# Side-chain swaps in a minibinder against a DUF1993 protein

The target is a DUF1993 domain-containing protein from Burkholderiales: MSMTMHAASAALYGRMLRNLLTWLDKAEAHAVAKGFPSANYLVMRLAPDMLPFSQQVVVACEIARMGVARLGGLDLPPWTGKDDSLQVLRERVQDAISWITGVAPLQLADSAGMEIVLPQRKGDPLHFNGESFLQRWALPNFFFHATTTYALLRHAGVDLGKADFLGSIDKD

The starting design is a helical minibinder of 84 residues: GMSLMMQVYDELMQFFEDELELISYETIQQIADALENEDAAIELIEKVIESVKENTPEDDEQAQELIKALEKAKALVEEHKRNR

Predicted complex (target, then binder):
């Protein structure tokens, strides 16, 4: 069976965000073990001109949610919590997973050929079909922020390895 | 069709995602939350435009791009209100 748009988007995002939840759980345990407030993670930046940890998590969730919503032509509920604690960020990731995994494969079945137009800050809008949108823009962007999230926690001393990033690769 | 919320997000998220931090994600959320009441959303967007103008020099290119994006978001809400 060939890969579906759902498998390449919603299912992939759900799996990676579940991995991210385990990183947050390890981060909390690390903060407890070392005796510092987990809120200290929220403001860490990889570089002074990059988004802080809390916002790396937020953007990863939003790219995933908005990407699936765009492919399916779906309405998206706004998130109304404040992103001011590790627990609230964990709740946000759980909320994103729940919404994304609630999207059925049939809802994305025709999305590969769908025209997608993204405005740009400068220049003409970007033009995609659903497949090229996912391959060239949405997935790379999501993994940029998910990887930055991982790297910040790893840098902070959280016991994360490649296996934590990849998750359970022998289960389908 | 894209929903009004998705169109507003498209106009504003790059000013957050591109690591410019010219507009907070909380502010974008507040605008999105307000979209069920178009008049409230328009008023909020206008207040955000005023704030950007007050807090940035007139020759700040990125701030001017944000103001243009906020004006486009306002226009989308106004058009949605007219077509409702």
């Amino acid at each position: 069976m060939s890969m579906t748009m759902h498998a390449a988007s919603a299912a992939l995002y759900g799996r990676m965000l579940r991995n991210l939840l385990t990183w947050l759980d390890k981060a909390e345990a690390h903060a407890v073990a070392k005796g510092f407030p987990s809120a200290n993670y929220l403001v860490m930046r990889l570089a002074p001109d990059m988004l802080p940890f809390s916002q790396q998590v937020v953007v990863a969730c939003e790219i995933a949610r908005m990407g699936v919503a765009r492919l399916g032509g779906l309405d998206l509920p706004p998130w109304t919590g404040k992103d001011d604690s590790l627990q609230v960020l964990r709740e946000r990731v759980q909320d994103a997973i729940s919404w994304i995994t609630g999207v059925a494969p049939l809802q994305l079945a025709d999305s590969a050929g769908m025209e997608i137009v993204l405005p740009q800050r400068k220049g003409d809008p970007l033009h995609f079909n659903g497949e090229s949108f996912l391959q060239r823009w949405a997935l790379p962007n999501f993994f940029f922020h998910a990887t930055t999230t991982y790297a910040l926690l790893r840098h902070a001393g959280v016991d994360l390895g490649k296996a934590d990033f990849l998750g359970s690769i022998d289960k389908d | 069709g894209m929903s009004l919320m998705m169109q507003v997000y498209d106009e504003l998220m790059q000013f957050f995602e591109d690591e410019l931090e010219l507009i907070s994600y909380e502010t974008i959320q507040q605008i999105a939350d307000a979209l069920e009441n178009e008049d409230a959303a328009i008023e909020l967007i206008e207040k955000v435009i005023e704030s950007v103008k007050e807090n940035t020099p007139e020759d700040d290119e990125q701030a001017q791009e944000l103001i243009k994006a906020l004006e486009k978001a306002k226009a989308l809400v106004e058009e949605h209100k007219r077509n409702r």

The site on the target is built around a helical surface carrying V59, E62, I63, M66 and R70. Loops border it, including the stretches from R45 to P52, from L74 to D83 and from P119 to K122. The binder lays helix 1 across this surface, with further contacts from the following loop and from helices 2 and 4.

All structures here are computer models, and every effect on binding is predicted from them rather than measured. Each round makes one swap in the reference, meaning the best design so far.

## 1. M5R

Binder M5, early in helix 1, rests against target P78 and is swapped for arginine. The predicted verdict is strongly stabilizing for binding, and the variant becomes the reference.

R5 only grazes target D75, L76 and P78, while binder Q14 gains contact with target R121. A positive charge near the acidic D75 may help, but such light contacts do not explain so large an effect.

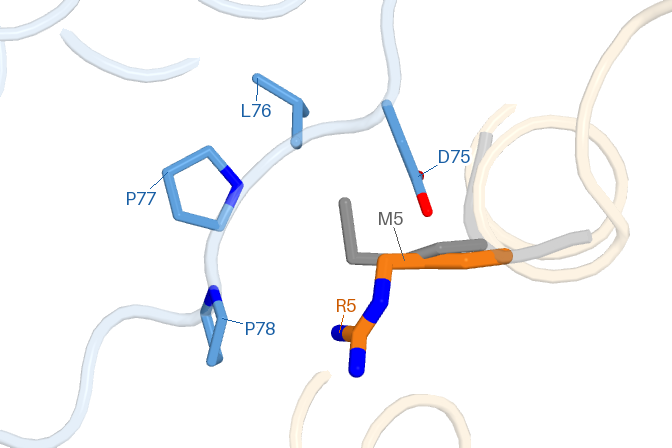
M5R beside target D75, L76 and P78, with the old side chain in gray, the new one in orange and target residues in blue. Here and below, any dashes link polar atoms that lie close in one sampled model; the text counts only contacts that most of the models share.

## 2. E21S

Binder E21, in the loop after helix 1, forms a salt bridge with target R45 and leans on L51. After E21S, the binder is predicted to bind much more loosely, so the reference keeps E21.

Serine makes no lasting target contact, and nearby binder E19 loses its hold on target Q56 and H145. The long, acidic glutamate probably both pairs with R45 and helps position the loop.

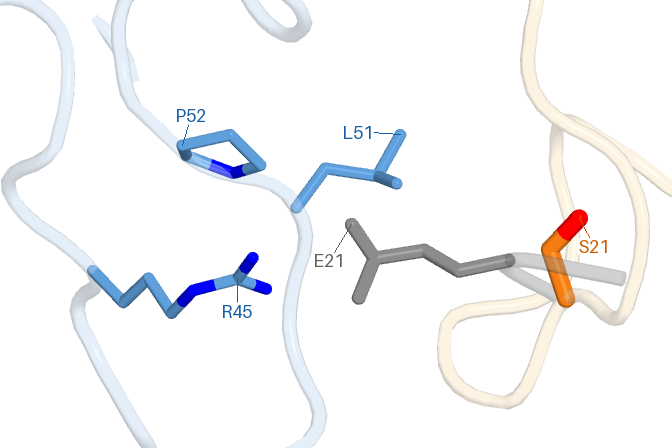
E21S with target R45, L51 and P52.

## 3. E65V

On helix 4, binder E65 forms salt bridges with target R121 and K122 and lies against the lysine. Introduced into the reference, E65V produces a large loss in predicted binding and is set aside.

Valine touches R121 but cannot pair with either positive charge, which is the likely cost. Elsewhere, binder M6 gains contact with target M66, and binder E19 loses its hydrogen bond to target Q56.

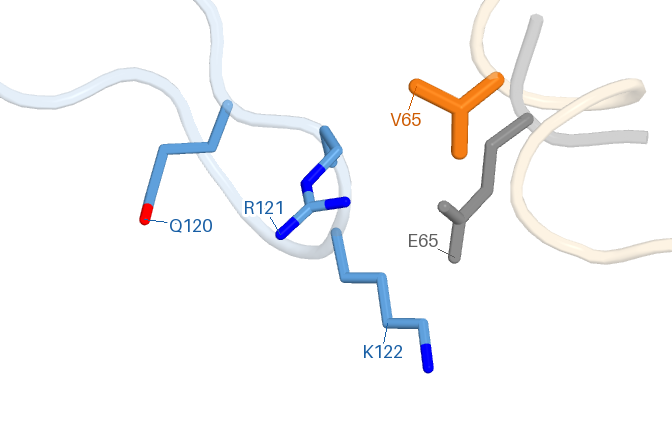
E65V with target Q120, R121 and K122.

## 4. E19V

Binder loop residue E19 nestles against target M50, L51 and H145 and hydrogen-bonds to Q56. The swap to valine is computed to be strongly destabilizing for binding, and E19 stays.

V19 touches only target D49. Binder M13, L20 and Y25 also lose packing against target E62, R121 and R92, respectively. A short, branched side chain seems unable to replace glutamate's reach and polar tip.

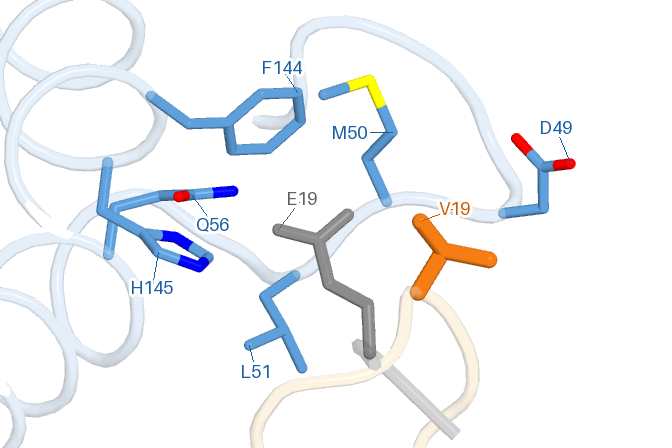
E19V with target D49, M50, L51, Q56 and H145.

## 5. D33V

Binder D33, on helix 2, only brushes target P78. After D33V, the binder is expected to bind more tightly, and the swap joins M5R in the reference.

Valine settles against P78, whose nonpolar ring plausibly suits it better than a carboxylate. The binder's N-terminal end may contribute too: S3 now touches target D75, R5 forms a salt bridge with that aspartate, and M6 meets target M66.

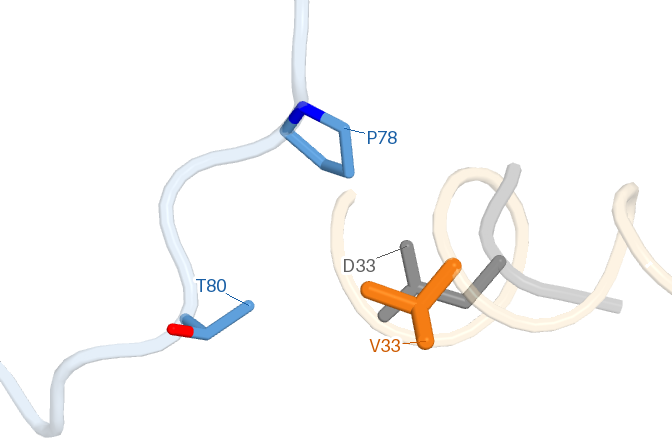
D33V with target P78 and T80.

## 6. E19I

In the current reference, binder E19 contacts target M50, L51 and H145 and hydrogen-bonds to the L51 backbone. Introducing isoleucine produces a large loss in modelled binding, so the reference is unchanged.

I19 finds no stable partner, and binder L20, E21 and Y25 lose packing. New contacts from binder M6 to target R70 and from binder Q29 to target R92 do not compensate. As with valine, branching and the lack of a polar tip are the likely problems.

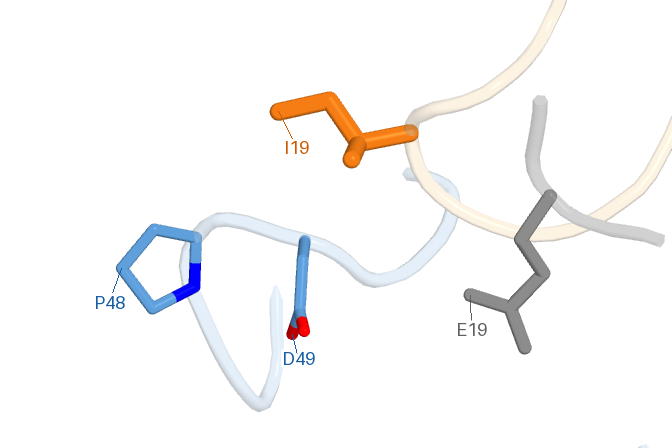
E19I with target P48 and D49, the old binder overlaid on the new pose.

## 7. E17F

Binder E17, on helix 1, makes only glancing contact with target V59, I63, M66, W137, N141 and H145. Swapping it for phenylalanine is predicted to stabilize binding, and F17 is carried forward.

The ring sits against target V59, E62, I63, M66 and W137. This largely hydrophobic patch probably favors an aromatic group over a charge that is costly to remove from water. Binder M6 and A32 also gain packing against target R70 and P78, respectively, and binder Y25 hydrogen-bonds to target R92.

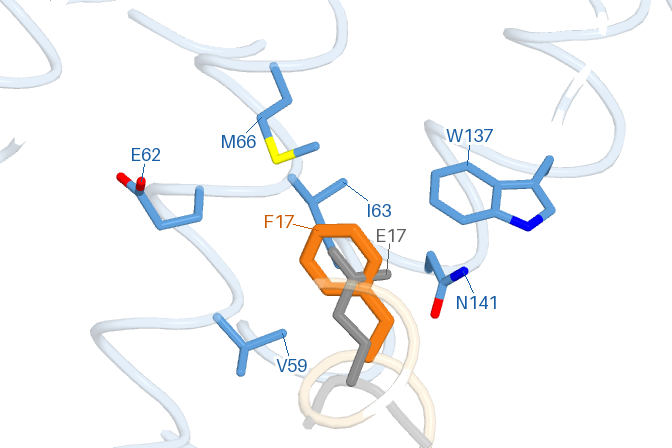
E17F with target V59, E62, I63, M66 and W137.

## 8. E19Q

Binder E19 now lies against target M50, L51 and H145, with hydrogen bonds to Q56, H145 and the L51 backbone. After E19Q, the binder is predicted to bind about as before, and the reference keeps glutamate.

Glutamine preserves all of this except the hydrogen bond to H145. Set beside valine and isoleucine, it suggests that length and hydrogen bonding matter more here than charge.

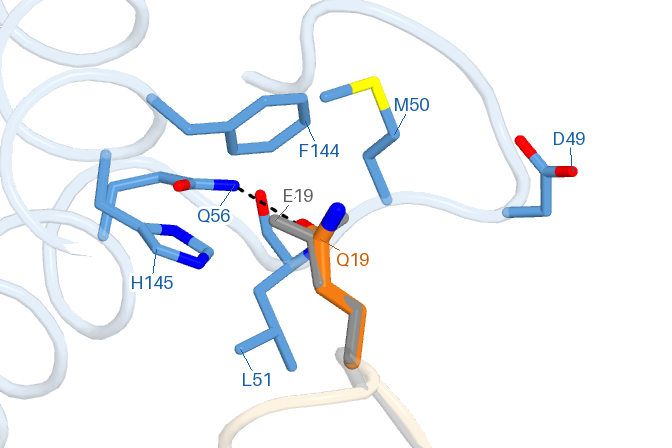
E19Q with target M50, L51, Q56 and H145.

## 9. D10G

Binder D10, on helix 1, forms a salt bridge with target R70 and touches P119. Placed in the reference, D10G produces essentially no net change in computed binding and is not kept.

Glycine scarcely reaches either partner, and binder M6 loses contact with R70. The salt bridge apparently adds little, perhaps because water competes well for both charges.

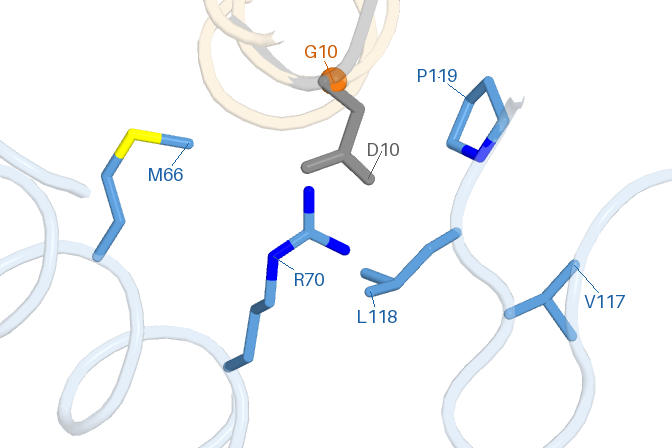
D10G with target M66, R70 and P119.

## 10. E61D

Binder E61, on helix 4, forms a salt bridge with target K122. For the swap to aspartate, the predicted verdict is neutral for binding, and E61 remains.

The shorter acid keeps the charge but has no consistent target contact. The bridge may be dispensable because binder E65 also pairs with K122.

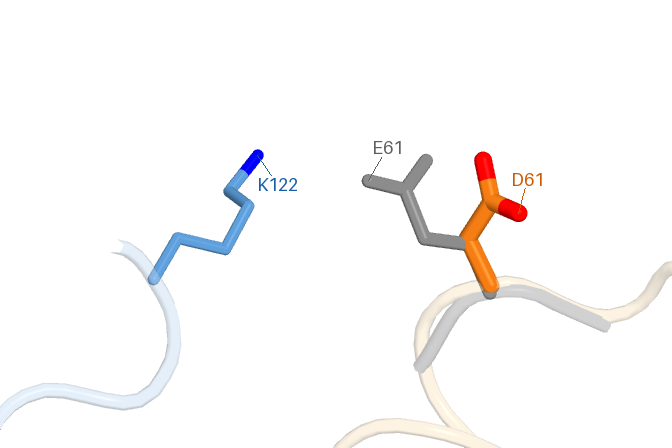
E61D with target K122.

## 11. M2F

Binder M2, in the N-terminal loop, skims target R70. After M2F, the binder is expected to bind much as before, so the reference stands.

The ring does lie against R70. A contact so near the chain's end may be too mobile to add much.

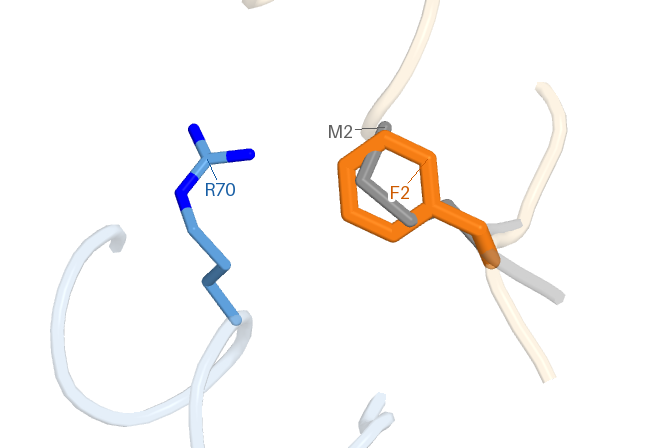
M2F with target R70.

## 12. E61S

Binder E61, still paired with target K122, is now swapped for serine. Introduced into the reference, E61S produces no appreciable change in predicted binding and is not adopted.

Serine gives up both the contact and the charge. Together with E61D, this suggests that neither is needed here.

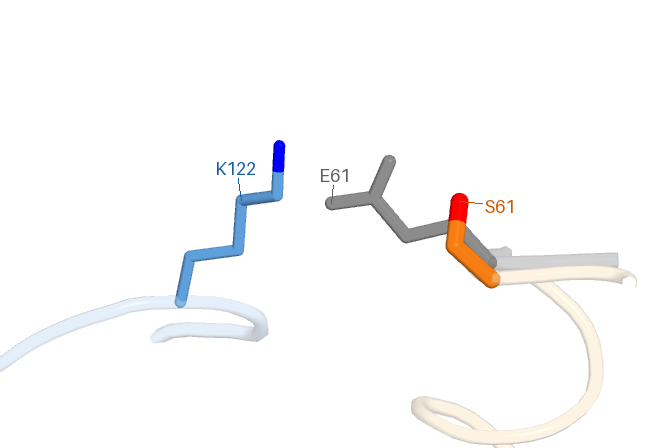
E61S with target K122.

## 13. R5Y

On helix 1, binder R5 forms a salt bridge with target D75 and rests on P78. The swap to tyrosine is computed to destabilize binding, and R5 stays.

Y5 contacts target L76 instead, and binder Y9 gains a hydrogen bond to target E62. However, binder S3, M6 and M13 lose packing against target D75, R70 and M66, respectively. Arginine outranks both methionine and tyrosine, consistent with a preference for positive charge near D75.

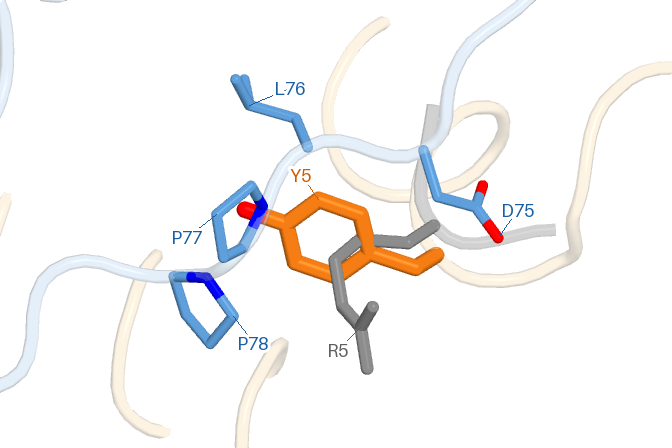
R5Y with target D75, L76 and P78.

## 14. Q14P

Binder Q14, on helix 1, lies against target Q120 and R121 and hydrogen-bonds to the R121 backbone. After Q14P, predicted binding is about the same, and the reference retains glutamine.

Proline keeps only the packing against R121, while binder M6 and E11 lose contact with target M66 and P119, respectively. Proline also tends to strain helices, so the contacts leave this tolerance unexplained.

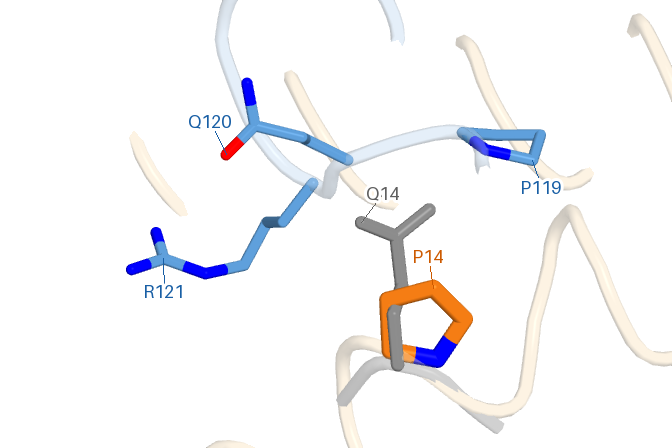
Q14P with target P119, Q120 and R121.

## 15. M6Q

Binder M6, on helix 1, sits among target M66, A69, R70 and L76. Putting glutamine here produces a loss in modelled binding, and the swap is dropped.

Q6 trades that packing for hydrogen bonds to the backbone of target A69 and L74. Since the two side chains are similar in size, methionine's nonpolar character is probably what counts.

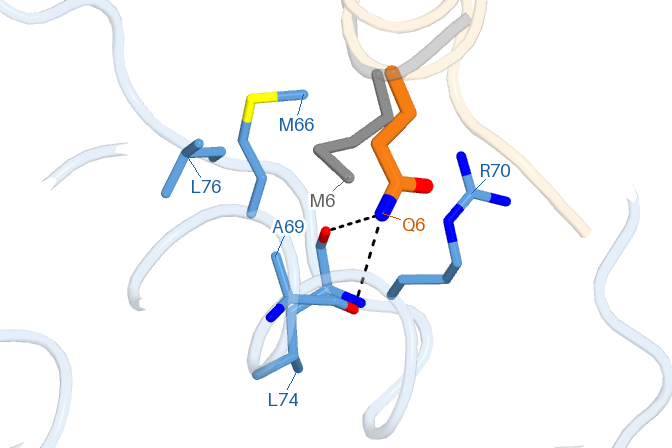
M6Q with target M66, A69, R70, L74 and L76.

## 16. F16R

Binder F16, on helix 1, covers target L51 and V59. The swap to arginine is predicted to be neutral for binding, and F16 is retained.

R16 still touches L51 and adds a hydrogen bond to target Q55. Binder Q29 gains contacts with target W79 and G81, while binder F17 and A32 lose theirs with target E62 and P78, respectively. Arginine's long stem may partly replace the ring, letting gains and losses balance.

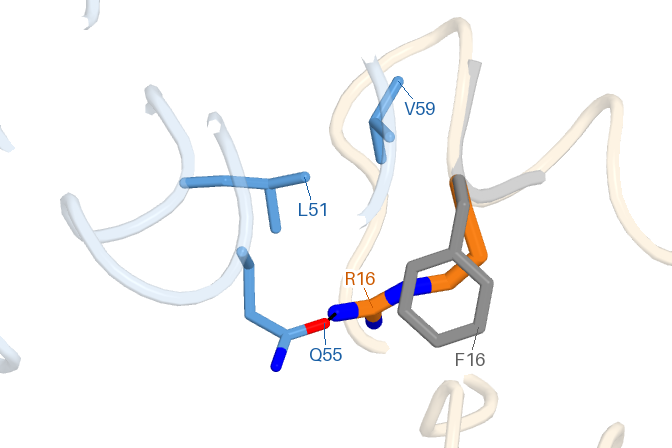
F16R with target L51, Q55 and V59.

## 17. F16N

Binder F16, against target L51 and V59, is now swapped for asparagine. After F16N, the binder is expected to bind more loosely, and the reference holds.

N16 hardly reaches either residue. Binder Q29 again gains contact with target W79, and binder F17 and A32 lose the same packing as with arginine. The difference therefore probably lies in asparagine being too short to cover L51.

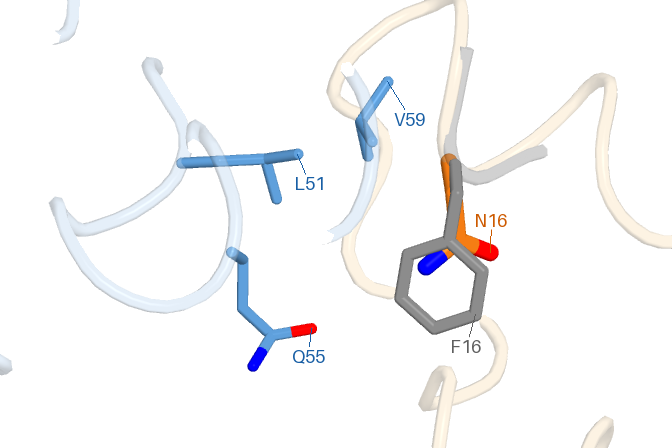
F16N with target L51, Q55 and V59.

## The best design and what the target favors

The best design carries M5R/D33V/E17F. Its predicted binding is far better than that of the start, and its interface is modelled with confidence.

Its sequence is: GMSLRMQVYDELMQFFFDELELISYETIQQIAVALENEDAAIELIEKVIESVKENTPEDDEQAQELIKALEKAKALVEEHKRNR

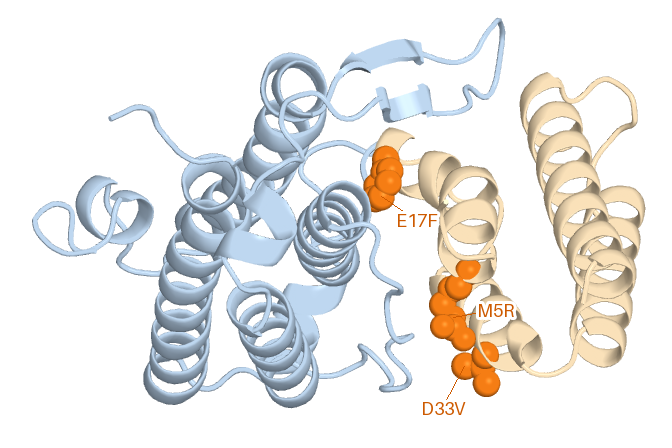
The final complex, with the target in pale blue, the binder in pale orange and the M5R/D33V/E17F side chains as orange spheres.

Along binder helix 1, the predictions favor nonpolar packing: methionine at position 6 against target M66 and L76, and phenylalanine at 17 in the patch around target V59, I63 and W137. Binder position 16 appears to need a side chain large enough to cover target L51, either phenylalanine or arginine.

Against the target's loops, they favor arginine at binder position 5 near target D75, valine at 33 on target P78, glutamate at 21 for target R45, and glutamate at 65 for target R121 and K122. Binder position 19 does best with a long, hydrogen-bonding side chain, glutamate or glutamine. Binder positions 2, 10, 14 and 61 tolerate the swaps tried, so a salt bridge in a model does not by itself mark an essential residue.

In the binder, the predictions weigh most heavily against branched nonpolar residues at 19 and against losing the acids at 21 or 65. They also disfavor methionine or tyrosine at 5, glutamine at 6, asparagine at 16, and acids facing nonpolar surfaces at 17 and 33.